The starting design is a 123-residue nanobody modelled against an AhpC/TSA family antioxidant protein from Bacteroidota. All three of its binding loops (CDRs) meet an acidic target helix, and CDR2 also reaches the neighboring strands.

Target: MKPIKKNLMWLMAVLMMMTMQQTAAAQTADNADPDAKYATELLKVGTAVPAFSLKTPDGKTVKLSDFKGKYLILDFWASWCPDCRKDAPNLVRMYDKFHKRGFEFLGVSFDTDKEAWKKAIKQYGIAYRQVSELKKFHDTDISKAYGVKWIPSMYLIDKDGKVVLGTVVSDKLEALLTELAEGK

Starting nanobody: QLQLQESGPGLVKPSETLSLTCTVSGGSVSALLVRWGWIRQPPGKGLEWIGHIFQGRYTRYNPSLENRVTISVDTSKNQFSLKLSSVTAADTAVYYCARGRLSPGKGARLDVRGQGTLVTVSS

The predicted pose of the binder on its target:
């Protein structure tokens, strides 16, 4: 069999397998994509985000307006949330990689117990600022205003205060930060 | 499934603006975590990245071309476009539109490309 025909047949077989895998993976990803189920009420891309004014563990006030002119990552979590705890190392790595590149991070916790919240911050080495209403998840103003029905949930907000991404999948956030930081 | 098709004039006069449109079918130009770009191949030369656009507003251009390039999105027509101003014979090339998929920590990877369209810059 001539090398060109052999290579073409192999390439065609790989393309057919990749096409079948891409079709099955795309259908599987659509059916298995957590955002399709859990991010349905998150604010749409391009939406101007609602203002907020929330307190740190030591009582300092943090407002949306404090982040003018910078990208802002909002990380909605709680110490009692198993998926949030599994995801925390990924958010910490993203912070370490991107915070000096014009990306601010703010954790918004749905803890009601301040000491459990502070212990989790230490335990996971969360180095970015943290705020909370210290209210039950569904009773908070910010969860209602931001359409957060599931945690973890994350937003990337642009320099004009508009949504760039809302997701429950932190790998999607990292992909976007990598793209926006390219060339810096 | 996703298909990209370039369209526009195949002949452009020197000093004028080269204008191409890419029609997206089998998907949305508004899809998340992808960027829409243009590349070209001059006769007898390698591929040259022109630029790309993300979410209809975040652009990045090849520094050698950036003063002459505009890439934009028309969501109502499911299209994105290239304008390259002040063309010379050096801009004669096969032009391709392309999609890149964003990846964590790795940047975007080209995953779909159009068939290409030849644009000749000539009097």
């Amino acid at each position: 069999m001539k090398p060109i025909k052999k290579n073409l047949m192999w390439l065609m077989a790989v393309l057919m397998m990749m096409t079948m895998q891409q079709t099955a993976a795309a259908q599987t990803a659509d059916n298995a994509d957590p955002d399709a189920k859990y991010a349905t009420e998150l604010l749409k891309v391009g939406t101007a985000v609602p203002a907020f004014s929330l307190k740190t563990p030591d009582g300092k006030t943090v407002k949306l307006s404090d982040f003018k002119g910078k990208y802002l990552i909002l990380d909605f979590w709680a110490s009692w949330c198993p998926d949030c705890r599994k995801d925390a190392p990924n958010l910490v790595r993203m912070y370490d990689k991107f915070h000096k590149r014009g990306f601010e991070f703010l954790g918004v916790s749905f803890d009601t117990d301040k000491e459990a919240w502070k212990k989790a911050i230490k335990q996971y080495g969360i180095a970015y600022r943290q705020v909370s209403e210290l209210k039950k998840f569904h009773d908070t103003d910010i969860s209602k205003a931001y359409g957060v029905k599931w945690i973890p949930s994350m937003y990337l907000i642009d320099k004009d205060g508009k949504v760039v991404l809302g997701t429950v999948v932190s790998d999607k956030l990292e992909a976007l930060l990598t793209e926006l930081a390219e060339g810096k | 499934q996703l298909q990209l098709q370039e369209s526009g004039p195949g002949l452009v006069k020197p000093s004028e603006t080269l204008s191409l449109t890419c029609t997206v079918s089998g998907g949305s130009v508004s899809a998340l975590l992808v960027r829409w770009g243009w590349i070209r191949q001059p006769p007898g030369k390698g591929l040259e990245w022109i630029g790309h656009i993300f979410q209809g507003r975040y652009t990045r251009y090849n520094p050698s071309l950036e003063n002459r390039v505009t890439i934009s999105v028309d969501t109502s027509k499911n299209q994105f476009s290239l304008k390259l101003s002040s063309v010379t014979a050096a801009d004669t090339a096969v032009y391709y539109c392309a999609r890149g998929r964003l990846s964590p920590g790795k940047g975007a990877r080209l995953d779909v490309r159009g068939q290409g369209t030849l644009v000749t810059v000539s009097s």

Numbering is sequential along each chain, not by an antibody scheme. The binder's Leu33, Phe54, Leu102 and Pro104 rest along the helix, while its Arg35 and His52 engage target Glu179. All structures and outcomes here are computed predictions, and real binding may differ. Each mutant is built on and compared with the current lead, initially this design.

Q: In the binder, CDR1's Arg35 forms a salt bridge with target Glu179, and CDR2's Tyr58 rests on target Leu180. Would R35I+Y58F be a step backward?

A: No, it is predicted to be a large step forward, and both mutations are kept. The binder shifts: Ile35 has no lasting contact, Arg60 takes over the salt bridge, and Phe58 touches target Val164 as well as Leu180. Better nonpolar packing or a better-placed charge could be responsible, but the two mutations cannot be separated.

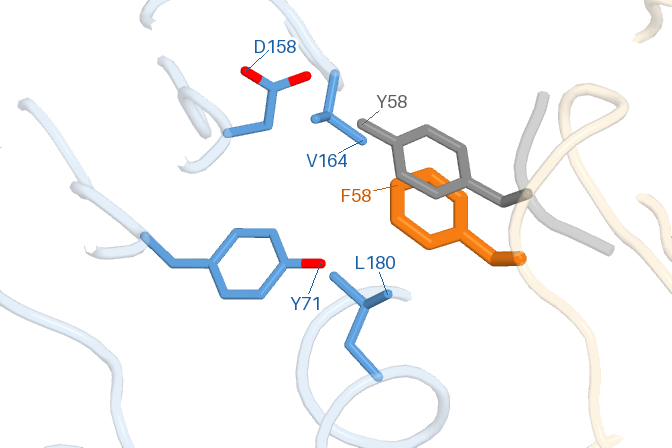
Y58F beside target Tyr71, Asp158, Val164 and Leu180, with the old side chain gray, the new one orange and target residues blue. Here and below, any dashes link polar atoms that lie close in one sampled model; the text follows the consensus of the predictions, so the two can differ.

Q: Arg60 in CDR2 pairs with target Glu179 and touches Glu182 and Gly183, while Lys106 in CDR3 grazes target Thr178. Is R60K+K106R an upgrade over the current lead?

A: No, the prediction is a sideways move, so the lead stays. Lys60 keeps the salt bridge and hydrogen-bonds to the target's Glu179 backbone, while Arg106 finds no regular partner. Either positive side chain seems to serve at position 60.

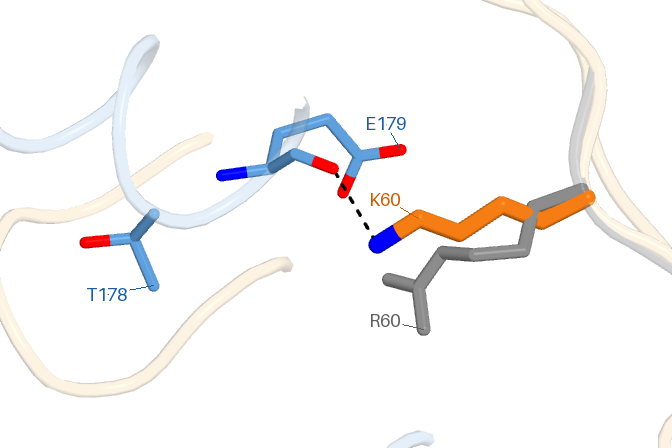
R60K near target Thr178 and Glu179, with the old binder overlaid on the new pose.

Q: Assume R60T alone replaces that same salt-bridging arginine. Is binding predicted to drop?

A: Yes, it is predicted to drop sharply. Thr60 touches only target Gly183. Since lysine is tolerated, the likely cause is the loss of a positive charge that can reach target Glu179.

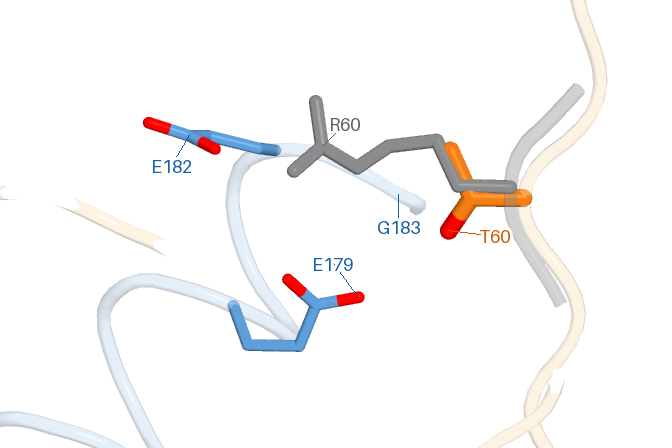
R60T near target Glu179, Glu182 and Gly183.

Q: In CDR3, Leu102 lies against target Ala175, Leu176 and Glu179, and Pro104 against target Asp171 and Glu174. If we swap in L102F+P104T, does the binder hold on any differently?

A: Yes, it is expected to lose much of its hold. The pose moves, Phe102 misses target Leu176, and Thr104 only brushes target Val169 and Asp171. A bulky ring, a more flexible loop or both may spoil the fit to the helix.

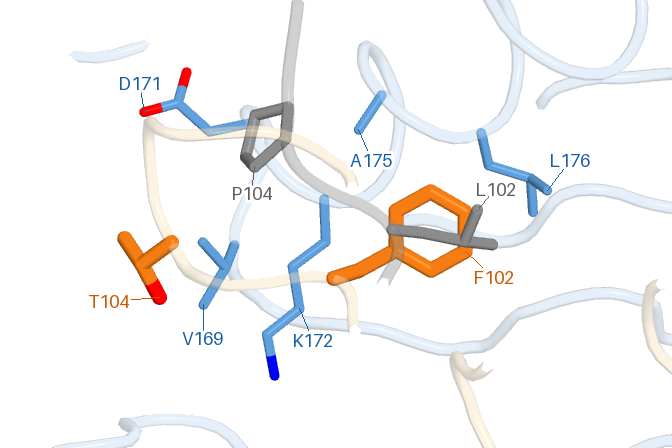
L102F+P104T near target Val169, Asp171, Lys172, Ala175 and Leu176, with the old binder overlaid.

Q: The backbone of CDR3's Gly105 hydrogen-bonds to target Thr178, while nearby Gly107 has no stable contact. Does predicted binding get worse or better with G105R+G107P?

A: Better, most likely, and this mutant becomes the current lead. In an adjusted pose, Arg105 forms salt bridges with target Asp171 and Glu174, though close to the target's positive Arg93. The binder's Pro104 inherits the Thr178 bond. Pro107 makes no lasting contact but may stiffen the loop, so the new charge need not be the cause.

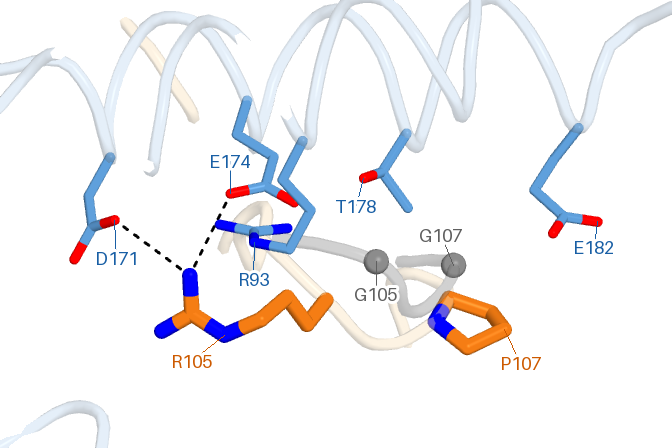
G105R+G107P near target Arg93, Asp171, Glu174, Thr178 and Glu182, with the old binder overlaid.

Q: The binder's Phe58 covers target Val164 and Leu180, and its Lys106 skims target Thr178. Would F58I+K106P be a step backward?

A: Yes, predicted binding worsens greatly. The binder cannot be placed reliably, leaving no contacts to interpret. Losing the aromatic ring or forcing another proline into CDR3 could each be costly.

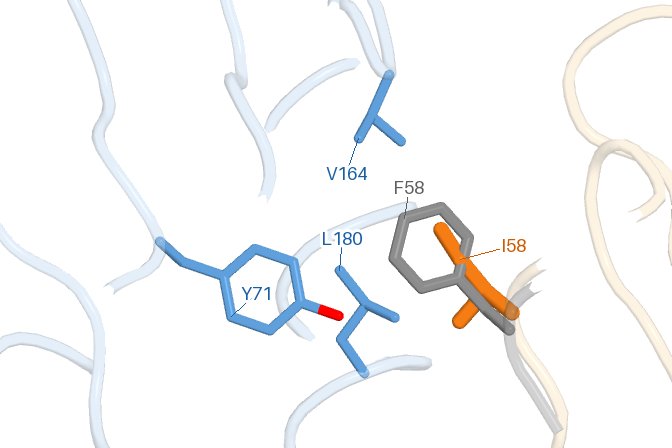
F58I with target Tyr71, Val164 and Leu180.

Q: The binder's Arg60 pairs with target Glu179, and its Arg105 with target Asp171 and Glu174. Is R60P+R105Y an upgrade?

A: No, it is computed to be a severe downgrade. The binder sits differently altogether, with Pro60 on target Ala32 and Tyr105 against target Leu176 and Glu179. Losing the charge at position 60 probably contributes, as with R60T.

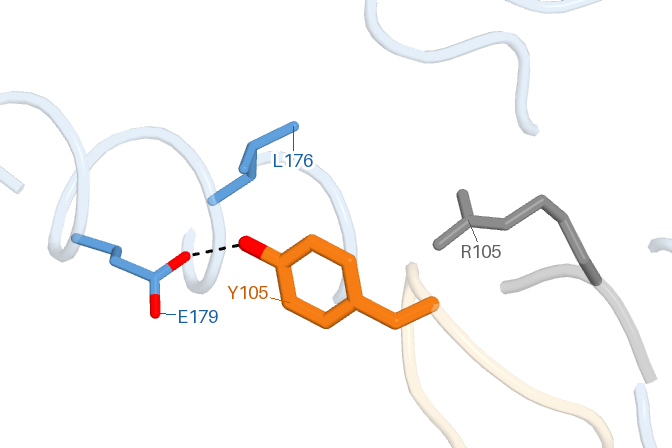
R105Y near target Leu176 and Glu179, with the old binder overlaid.

Q: In CDR3, Arg105 bridges target Asp171 and Glu174, whereas Asp111 has no consistent contact. Assume R105S+D111T is introduced. Is binding predicted to drop?

A: No, it is predicted to stay level, and the lead is unchanged. Neither new residue engages the target, and a shift brings the binder's Pro107 onto target Glu182. The Arg105 salt bridges therefore look dispensable, perhaps because repulsion from target Arg93 offsets them.

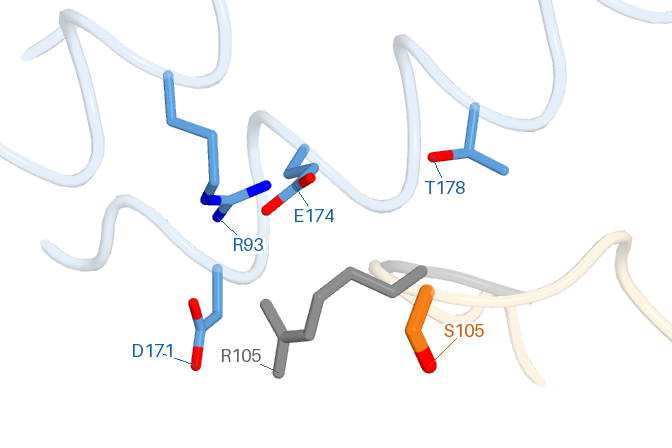
R105S near target Arg93, Asp171, Glu174 and Thr178.

Q: CDR3's Arg101 has no regular target partner, while Pro104 lies on target Asp171, Glu174 and Ala175 and bonds through its backbone to Thr178. If we swap in R101K+P104M, does the hold change?

A: Yes, the modelled hold is far weaker. Met104 keeps those contacts and Lys101 stays unengaged, so local contacts explain little. The binder does shift, parting its Leu33 from target Leu176, which suggests that proline may help set the loop's shape.

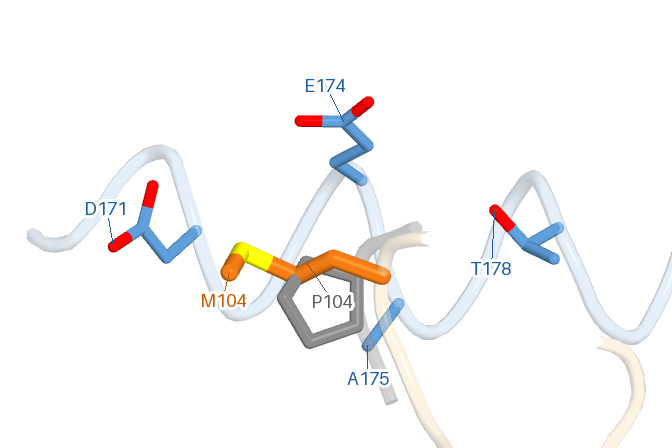
P104M near target Asp171, Glu174, Ala175 and Thr178.

Q: Leu33 in CDR1 touches target Lys172 and Leu176, and His52 in CDR2 hydrogen-bonds to target Glu179. Is binding expected to get worse or better with L33S+H52N?

A: Much worse, most likely. The pose moves, Ser33 loses contact, and Asn52 scarcely reaches Glu179. The smaller side chains give up both nonpolar packing and a hydrogen bond, and either loss could matter.

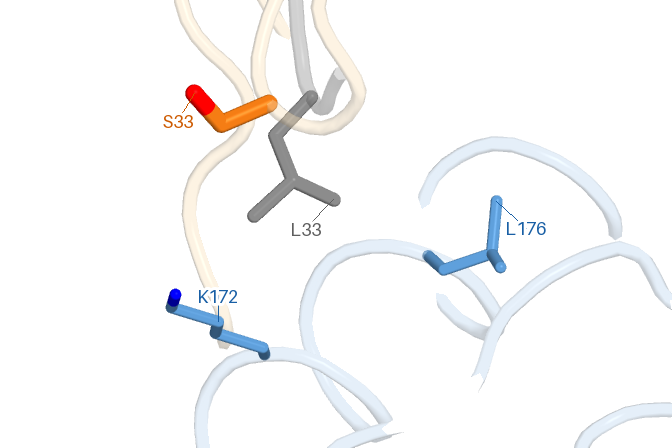
L33S near target Lys172 and Leu176.

Q: The binder's Pro104 and Arg105 both meet target Asp171 and Glu174. Would P104T+R105K be a step backward?

A: Yes, predicted binding worsens markedly. Thr104 still lies on the helix but lacks the backbone bond to target Thr178, and Lys105 makes no steady salt bridge. Because serine is tolerated at position 105, the missing proline is the stronger suspect.

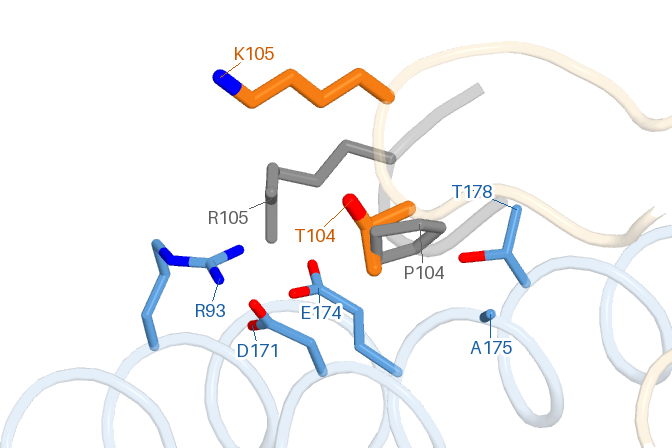
P104T+R105K near target Arg93, Asp171, Glu174, Ala175 and Thr178.

Q: Phe54 in CDR2 leans on target Leu176. Is F54L an upgrade over the current lead?

A: Yes, it is a predicted upgrade and is carried forward. Leu54 keeps the Leu176 contact, and the binder resettles with its Leu32 on target Val45. The smaller nonpolar side chain may let the neighboring loops seat more comfortably.

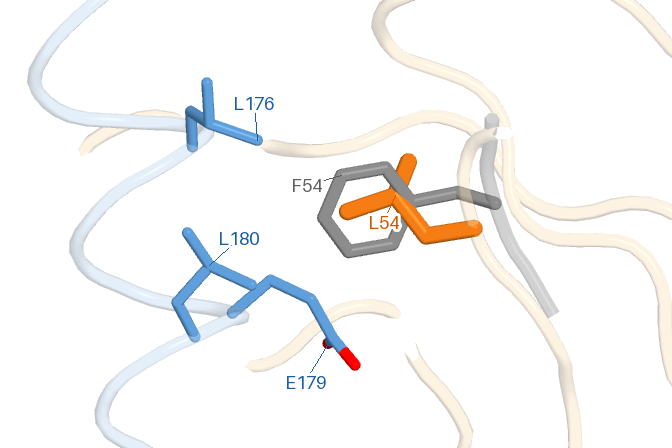
F54L near target Leu176, Glu179 and Leu180.

Q: Ile35 in CDR1 only grazes target Glu179. Assume I35V is introduced. Is binding predicted to drop?

A: No, it is predicted to stay level, so Ile35 remains. Val35 rests against Glu179, and these similar branched side chains appear interchangeable here.

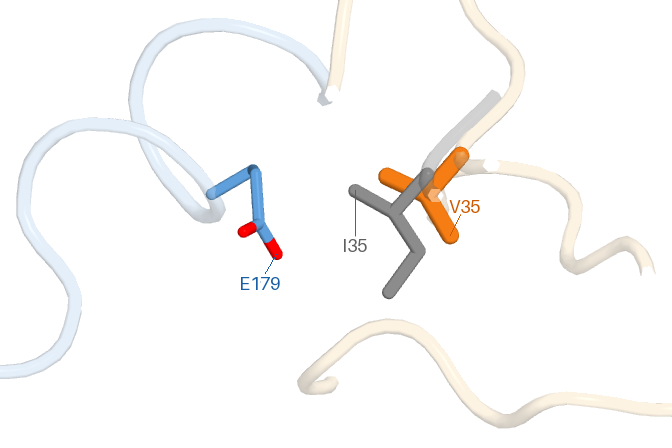
I35V beside target Glu179.

Q: Gln55 in CDR2 hydrogen-bonds to the target's Val164 backbone, and Ser103 in CDR3 brushes target Ala175 and Thr178. If we swap in Q55H+S103Y, does the binder hold on differently?

A: Not really; the computed hold is about the same, and neither mutation is kept. His55 preserves the hydrogen bond, while Tyr103 remains at the fringe. Position 55 seems to accept another hydrogen-bonding group, and position 103 extra bulk.

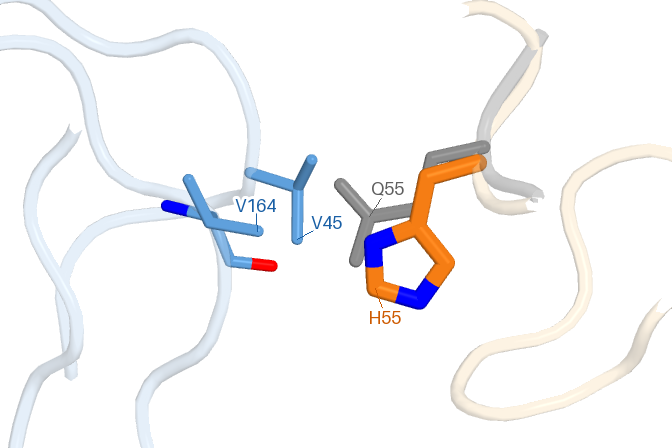
Q55H near target Val45 and Val164, with the old binder overlaid.

Q: The binder's Leu33 contacts target Lys172 and Leu176, and its Phe58 now nestles against target Tyr71, Val164 and Leu180. Does predicted binding get worse or better with L33D+F58Y?

A: Worse, most likely. Asp33 has no stable contact, while Tyr58 gains a hydrogen bond to target Asp158 but leaves Tyr71. The new bond apparently cannot make up for lost packing at one or both positions.

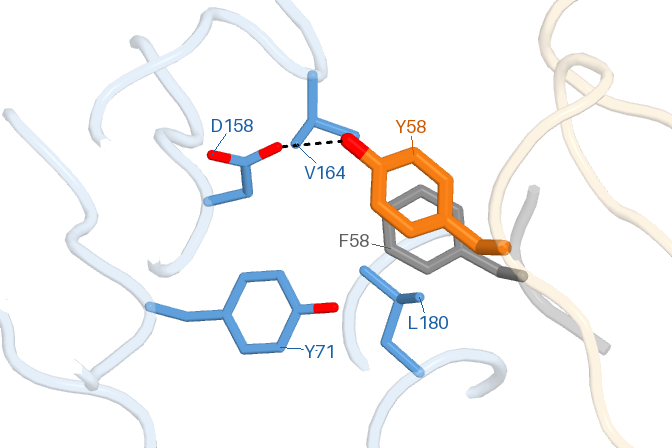
F58Y near target Tyr71, Asp158, Val164 and Leu180.

Q: Leu32 in CDR1 touches target Val45, and the binder's Phe58 covers that same three-residue patch. Would L32Y+F58L be a step backward?

A: Yes, modelled binding worsens greatly. In a shifted pose, Tyr32 moves to target Leu165 and Lys172, and Leu58 hardly reaches the patch. Leucine may be too small to replace the ring, though Tyr32 could share the blame.

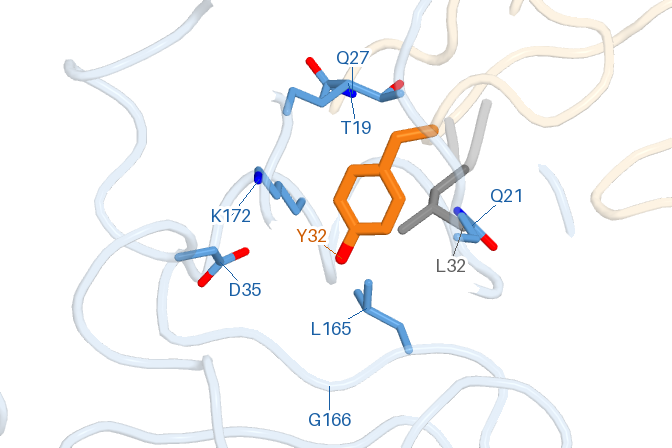
L32Y with target Thr19, Gln21, Gln27, Asp35, Leu165, Gly166 and Lys172, with the old binder overlaid.

Q: The binder's Phe58 sits on target Tyr71, Val164 and Leu180, and its Leu102 on target Ala175, Leu176 and Glu179. Is F58H+L102N an upgrade?

A: No, it is a steep predicted downgrade, and no trustworthy pose emerges. Polar side chains plausibly suit these largely nonpolar surfaces poorly, although each mutation's share is unknown.

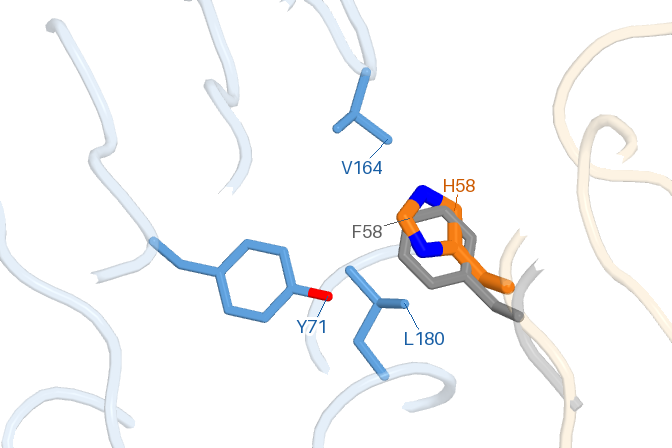
F58H with target Tyr71, Val164 and Leu180.

The best design of the series carries R35I+F54L+Y58F+G105R+G107P. Its interface is confidently modelled, and it is predicted to bind far better than the start.

Final nanobody: QLQLQESGPGLVKPSETLSLTCTVSGGSVSALLVIWGWIRQPPGKGLEWIGHILQGRFTRYNPSLENRVTISVDTSKNQFSLKLSSVTAADTAVYYCARGRLSPRKPARLDVRGQGTLVTVSS

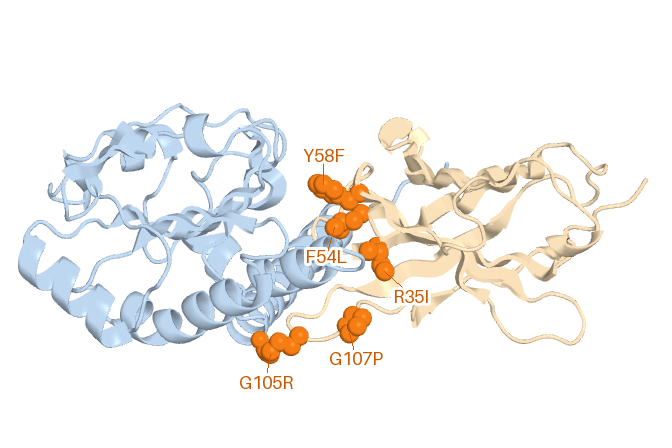
The final complex, with the target pale blue, the binder pale orange and side chains that differ from the start as orange spheres.

Against this target, the predictions favor nonpolar packing bordered by well-placed polar groups. On the binder, that means phenylalanine at 58 for target Tyr71, Val164 and Leu180, leucines at 33, 54 and 102 around target Leu176, and Leu32 on target Val45. Target Glu179 is best served by arginine or lysine at binder position 60, alongside His52, with isoleucine or valine at 35. The binder's Gln55 and Arg57 add polar links to the target strands, although Arg57 is never varied.

In CDR3, the favored designs have prolines at 104 and 107, while the charge at 105 appears optional. The clearest change to avoid is removing the positive charge at 60. Evidence from paired mutations also argues against replacing Pro104, putting aliphatic or small polar residues at 58, or making positions 33 and 102 polar.